Student: The target is the addiction module toxin RelE from an unclassified Candidatus Peregrinibacteria organism: MKFKVLFAPEVQQKLGKIAKDFLSDIKKLKKIVACIENECENHEDLRKKAGIKKIVTSKNGYKLEFGKQHRALLTIEDDEIKIREVFYETKASDYSRILNTLFKQDVFYPKK

The starting nanobody, numbered sequentially along its chain, is: EVQLVESGGGLVQAGGSLRLSCVASGIDVGIARIAWYRQPPGNERDWVATITLIQIQYADSVKGRFTVSRDNAKNTLYLQMNSLEPEDTATYYCWDQKNKIWGQGTLVTVSS

The two are predicted to dock like this:
């Protein structure tokens, strides 16, 4: 199974802002996304190769890190990996709580 | 003010190639989410490809034949179309997701 990575519109805007001061972190995210789409065939690959980690207190929530301080929160639905939030983390965050506010997102890109 | 201007359309024989340009102003092509769409005669617009800061995605009907690229110095997006078929005949548009702006389109006609 090949995974497809999708982004919420507001995440795309935030990534554009991040690129201005943290281009190296954006390059790391590009490598992670390429790894997911080209080298991952199952959830074990996502964990081992792409560094995607389950959020213990969330039914379908996952996290990945790109750079020292940047985090992405995501959900996985069949072969679609939906990036729902990105942020700069200076303190421990309640990822499950953040994801719960984002369940109503229904538009992801790229999409026809 | 955001503007998108497509060019490079024309008449081409089946099996041929064509390169379309989308020149942008008012946005940074290097970080924007921009898509190519096409509208066959008498039909609705169909999604072709999307480029973002992180990834490029293609419709199944054009994978392996079409390639999106960009030149940040010219603030221009390209659509390289190879192995063209009569079914690729359409007006091709670029679309900026953030500002919801369409270009005026460029006509591609593929003949037998």

Tutor: Every structure and change in binding here is computed, not measured.

Student: True or false: R33M, in CDR1, would favor binding.

Tutor: Arg33 has no reliable contacts, since the starting nanobody cannot be placed confidently. True, with a large predicted gain, so this becomes the template. Met33 lies against the target's Tyr109, which may prefer an uncharged neighbor.

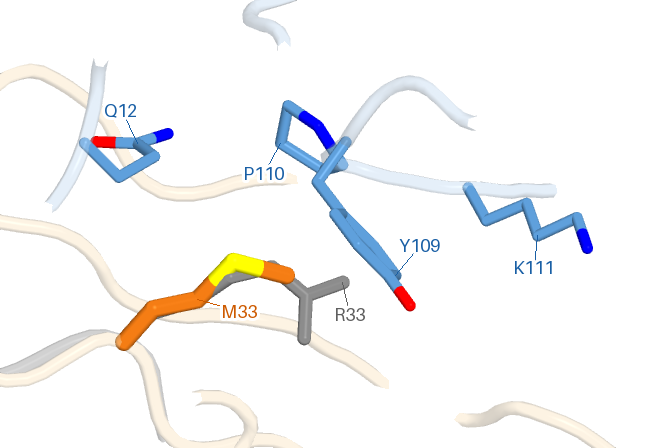
R33M near Gln12 and Tyr109, with the old side chain gray, the new one orange and target residues blue. Only one of the repeated predictions is pictured each time, with dashes for its possible hydrogen bonds; the text follows the consensus of the predictions, so the two can differ.

Student: Does L53F, in CDR2, give the target a stronger partner than the template?

Tutor: Leu53 rests on the target's helical residues Leu15 and Ile26. No, a much weaker one is predicted, with no dependable pose. A rigid ring may not fit there.

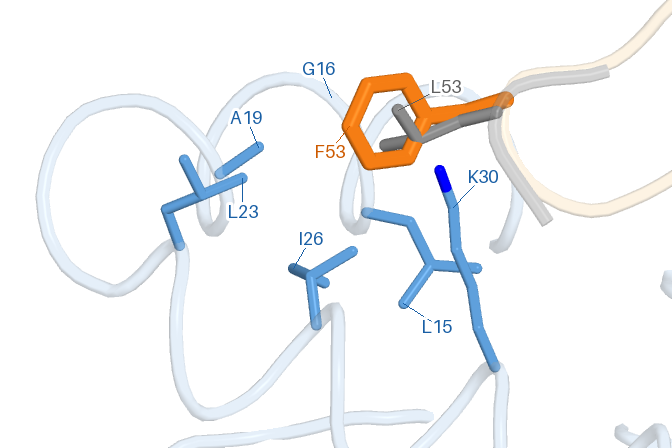
L53F with the target's Leu15, Ala19 and Ile26.

Student: Up, down or flat: binding after I54V with Q55H?

Tutor: In CDR2, Ile54 contacts the target's Phe7, Leu15, Leu29, Lys30 and Val33. Gln55 hydrogen-bonds to Glu37 and the Val5 backbone, and touches Phe7 and Pro110. Down, by prediction. Val54 loses Leu15 and Val33; His55 keeps the backbone bond and reaches Val33, but loses Glu37 and Pro110. Either swap could be responsible.

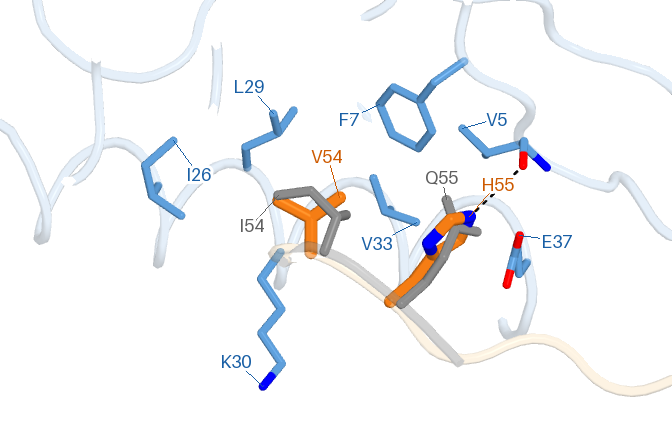
I54V and Q55H with the target's Val5, Phe7, Val33 and Glu37.

Student: Say we combine Q55R and W95F. Gain, loss or no real change?

Tutor: Gln55 makes those two hydrogen bonds, and Trp95, in CDR3, leans on the target's Tyr109. A large predicted loss, leaving the placement uncertain. Arginine may be too long for glutamine's bonds, but the smaller ring at 95 could also matter.

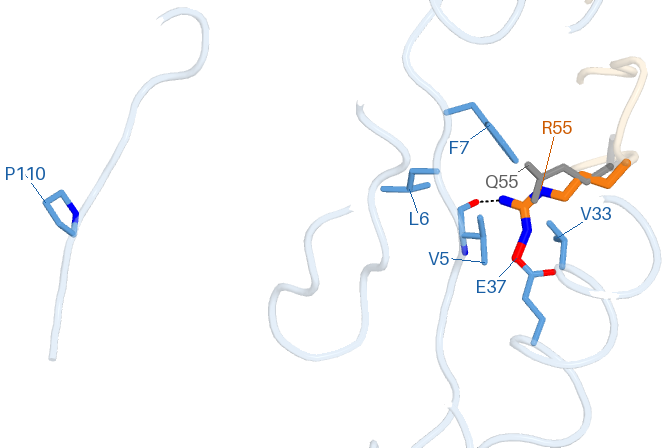
Q55R with the target's Val5, Phe7 and Glu37.

Student: Does L53D improve or worsen binding?

Tutor: Leu53 covers the target's Leu15 and Ile26. It worsens predicted binding sharply, and no reliable pose emerges. Burying a charge against these hydrocarbon side chains is probably costly.

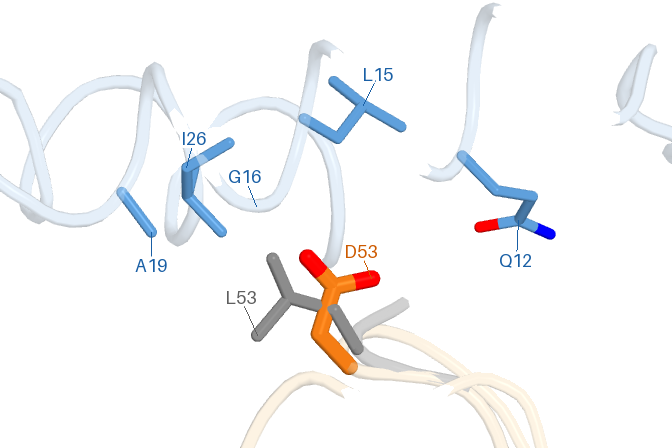
L53D laid onto the template's pose, by the target's Leu15 and Ile26.

Student: True or false: T52S would favor binding over the template.

Tutor: Thr52, in CDR2, sits against the target's Gln12. False; predicted binding is essentially unaffected. Ser52 only grazes Gln12, so threonine's methyl seems to add little.

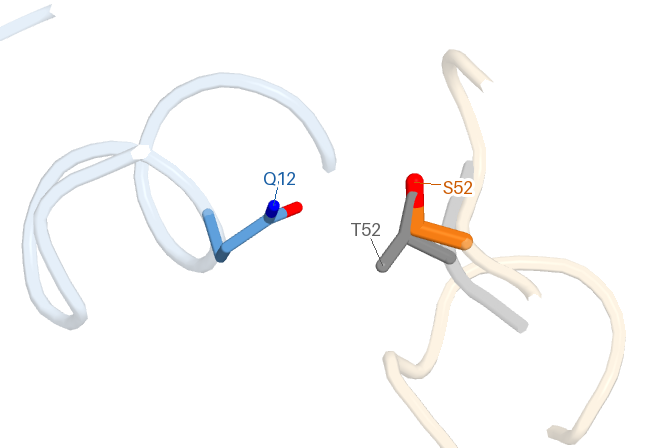
T52S beside the target's Gln12.

Student: Would I54E make a stronger partner?

Tutor: Ile54 nestles in the largely nonpolar patch around the target's Phe7, Leu15 and Leu29. No, a far weaker one in the prediction, without a settled pose. Nearby Lys30 apparently cannot offset the cost of stripping water from a carboxylate.

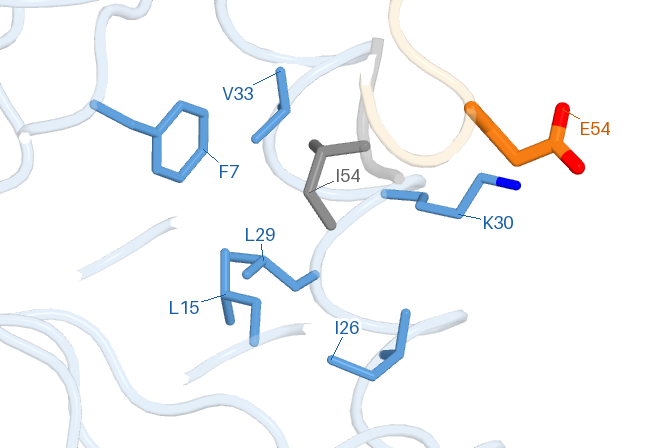
I54E laid onto the template's pose, among the target's Phe7, Leu15, Leu29 and Lys30.

Student: M33E with Q57N: up, down or flat?

Tutor: Met33 touches the target's Tyr109, while Gln57, in CDR2, hydrogen-bonds to Glu37 and contacts Pro110. Predicted binding goes down. Glu33 just brushes Gln12 and Tyr109, Asn57 loses the Glu37 bond, and the binder's Thr52, Gln55 and Trp95 each shed a contact. The new charge, the shorter amide or both may be to blame.

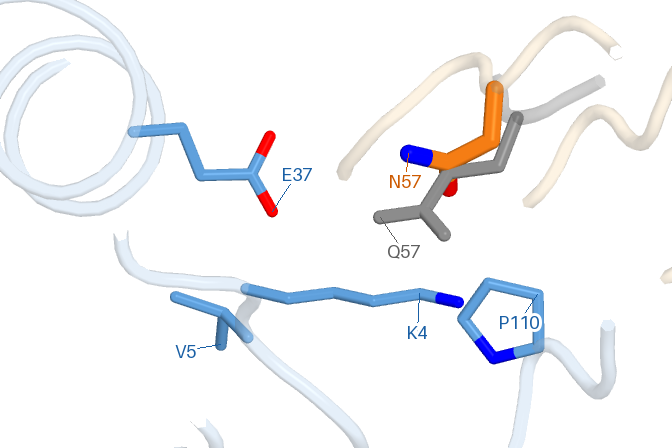
Q57N with the target's Glu37 and Pro110.

Student: Say we put in W95Y. Gain, loss or no real change?

Tutor: Trp95 lies against the target's Tyr109. No real change is predicted. Tyr95 makes no lasting contact, and the binder's Ile31 leaves the target's Gly16, suggesting that both contacts are dispensable.

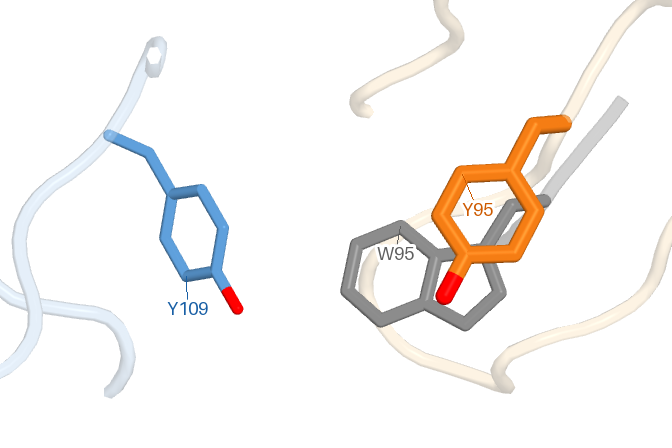
W95Y near the target's Tyr109.

Student: Do T52H and K98S together improve or worsen binding?

Tutor: Thr52 meets the target's Gln12, and Lys98, in CDR3, meets Gln13. They worsen it greatly in the model, which finds no trustworthy pose. Histidine may crowd Gln12, or serine may fall short of Gln13; this design cannot separate them.

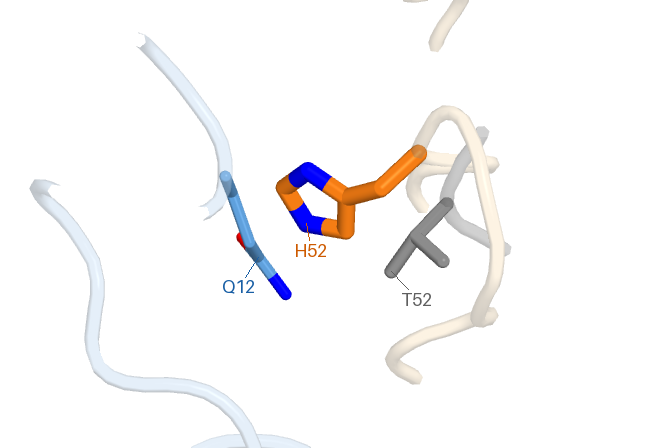
T52H beside the target's Gln12.

Student: True or false: K98R would favor binding.

Tutor: Lys98 rests on the target's Gln13. False; predicted binding stays about level. Arg98 only skims Gln13, and Trp95 slips off the target's Tyr109. Either long, positive side chain seems acceptable at 98.

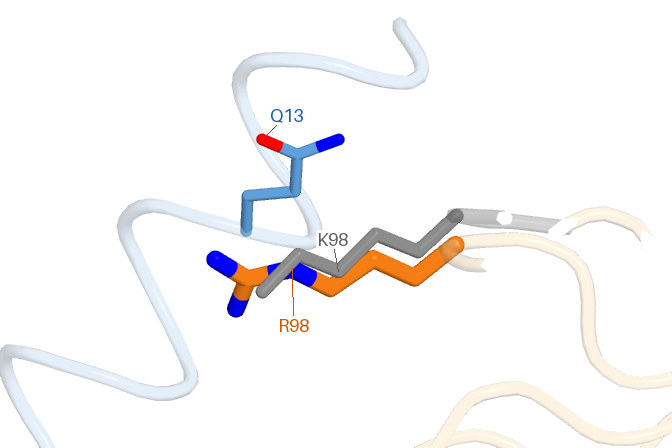
K98R beside the target's Gln13.

Student: Does T50L with I54V give the target a stronger partner?

Tutor: Thr50, in CDR2, touches the target's Pro110, and Ile54 occupies the patch around Phe7. Yes, a stronger one is predicted, and both swaps join the template. Leu50 spans Tyr109 and Pro110, while Val54 gives up only Val33. Framework Trp47 gains contact with Pro110 as Gln55 loses it. Leucine's wider nonpolar coverage is a plausible reason, though neither swap is isolated.

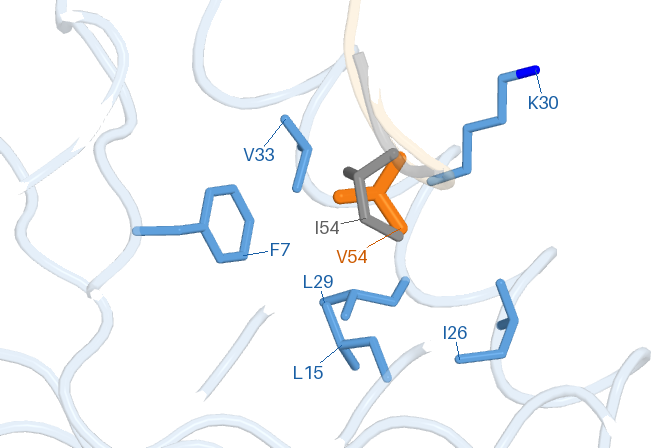
I54V among the target's Phe7, Leu15, Leu29 and Val33.

Student: Up, down or flat after Q57R?

Tutor: Gln57 hydrogen-bonds to the target's Glu37 and touches Pro110. Down, the prediction says, although Arg57 forms a salt bridge with Glu37 and keeps Pro110. It also meets the target's Lys4, and the binder's Lys63 ends up near the target's Lys2, so repulsion may outweigh the bridge.

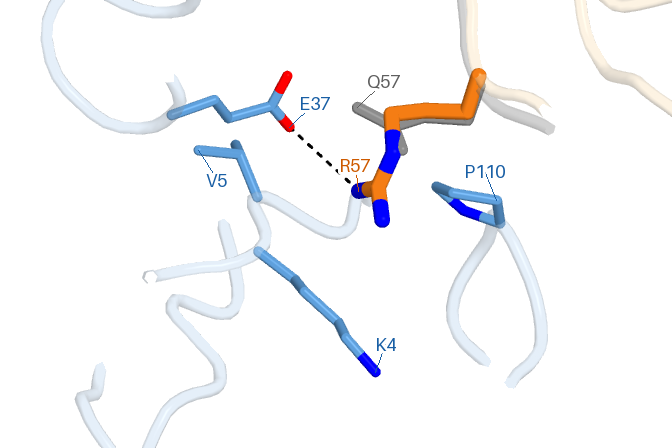
Q57R with the target's Lys4, Glu37 and Pro110.

Student: Say we introduce M33A. Gain, loss or no real change?

Tutor: Met33 now contacts the target's Gln12 and Tyr109. A predicted gain, so Ala33 enters the template. It keeps only Gln12, so the contacts alone don't explain this. With Leu50 also on Tyr109, a smaller side chain may ease crowding.

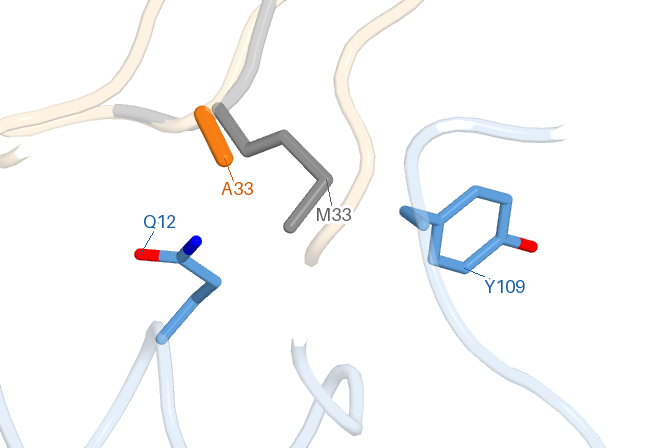
M33A with the target's Gln12 and Tyr109.

Student: Does L50V improve or worsen binding?

Tutor: Leu50 bridges the target's Tyr109 and Pro110. It worsens predicted binding substantially. Val50 holds only Pro110, and the binder's Gln97 comes off the target's Pro9. Valine appears too short to reach the tyrosine.

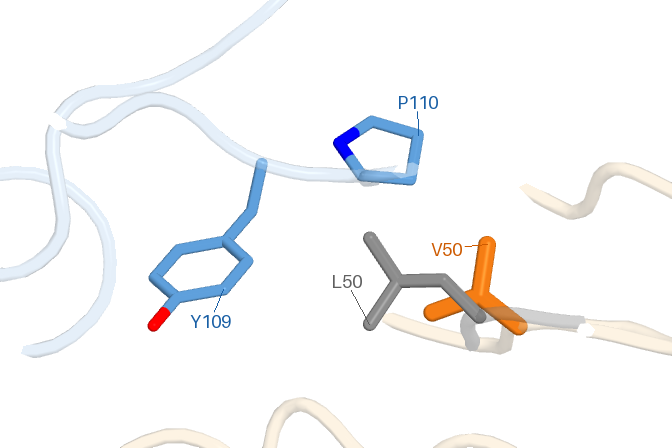
L50V with the target's Tyr109 and Pro110.

Student: True or false: L50F with Q55R would favor binding.

Tutor: Leu50 covers the target's Tyr109 and Pro110; Gln55 bonds to Val5 and Glu37 and touches Phe7. False; the pair is predicted to disfavor binding heavily, with no convincing pose. Both designs containing Arg55 behave this way, which casts suspicion on it, but each carries a second swap.

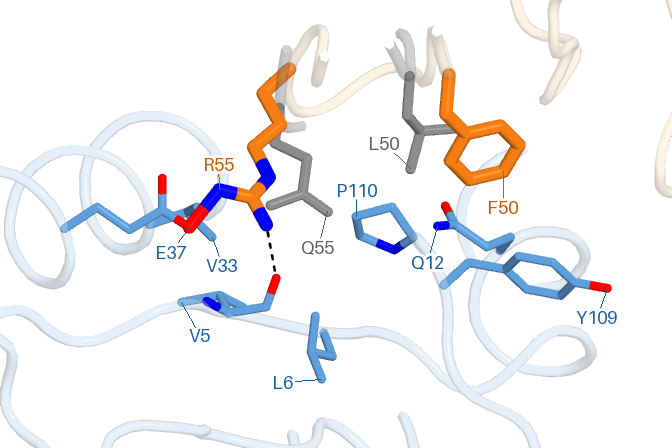
L50F and Q55R with the target's Val5, Glu37, Tyr109 and Pro110.

Student: Would L50Y with V54Y make a stronger partner?

Tutor: Leu50 sits on the target's Tyr109 and Pro110, and Val54 on Phe7, Leu15, Leu29 and Lys30. No, a much weaker one is expected. The tyrosines keep those contacts, Tyr50 adds a hydrogen bond to Gln12, and some neighbors gain contacts. But Thr52 loses the target's Gln12, Leu53 loses Leu15 and Gln97 loses Pro9, so one or both rings may push the binder out of position.

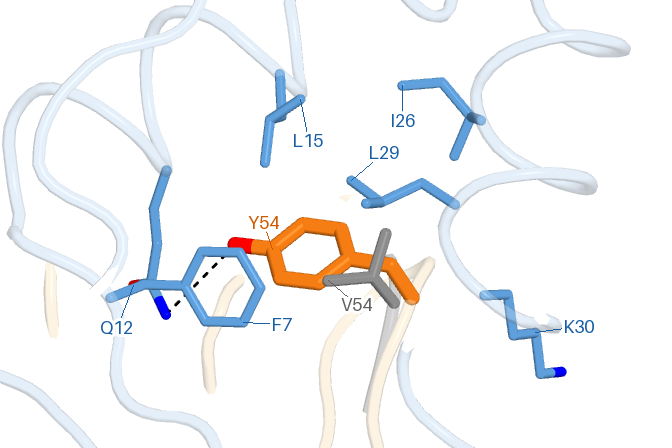
V54Y among the target's Phe7, Leu15, Leu29 and Lys30.

Student: Up, down or flat for T52P with L53M?

Tutor: Thr52 touches the target's Gln12, and Leu53 its Leu15 and Ile26. Far down in the prediction, with no clear placement. Proline could distort CDR2, or flexible methionine could fit less snugly than leucine.

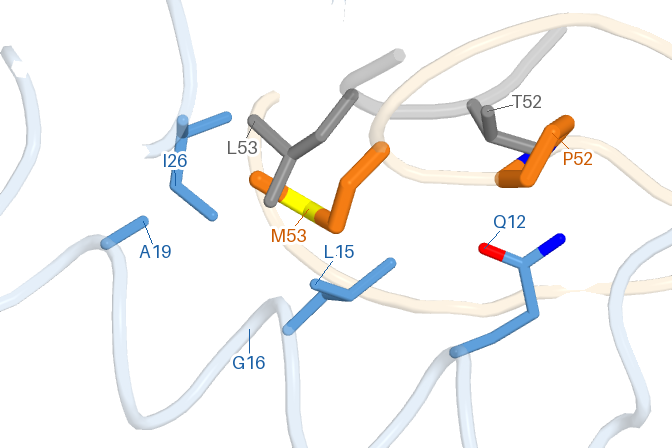
T52P and L53M with the target's Gln12, Leu15 and Ile26.

Student: Which design comes out best overall?

Tutor: The one carrying R33A, T50L and I54V, with a confident modelled interface and far better predicted binding than the start: EVQLVESGGGLVQAGGSLRLSCVASGIDVGIAAIAWYRQPPGNERDWVALITLVQIQYADSVKGRFTVSRDNAKNTLYLQMNSLEPEDTATYYCWDQKNKIWGQGTLVTVSS

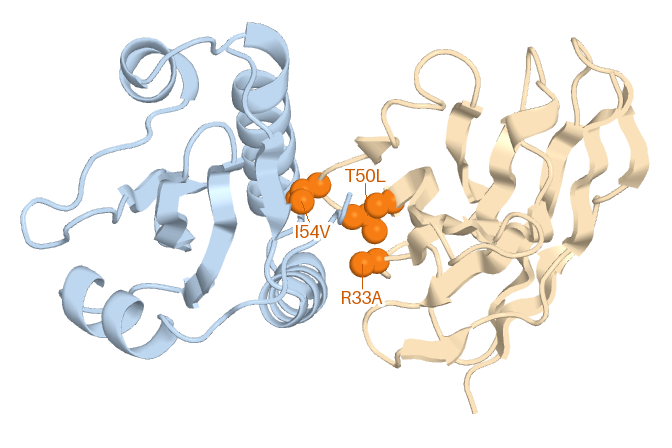
The final complex, with the target pale blue, the binder pale orange and side chains that differ from the start as orange spheres.

Student: So what does this target want from a binder?

Tutor: The predictions favor an interface carried mainly by CDR2, with aliphatic side chains of the right size: Leu50 across the target's Tyr109 and Pro110, Leu53 on Leu15 and Ile26, and valine or isoleucine at 54 in the patch around Phe7. They favor glutamines at 55 and 57, both bonding to the target's Glu37, with Gln55 also holding the Val5 backbone. Beside the target's Gln12, small uncharged residues do best: alanine at 33, and threonine or serine at 52. CDR3 seems more forgiving, accepting tryptophan or tyrosine at 95 and lysine or arginine at 98.

They disfavor negative charge at 53 or 54, phenylalanine at 53, shortening Leu50 to valine, and arginine at 33 or 57. Rings at 50 or 54 and arginine at 55 also look risky, though they appear only in paired swaps.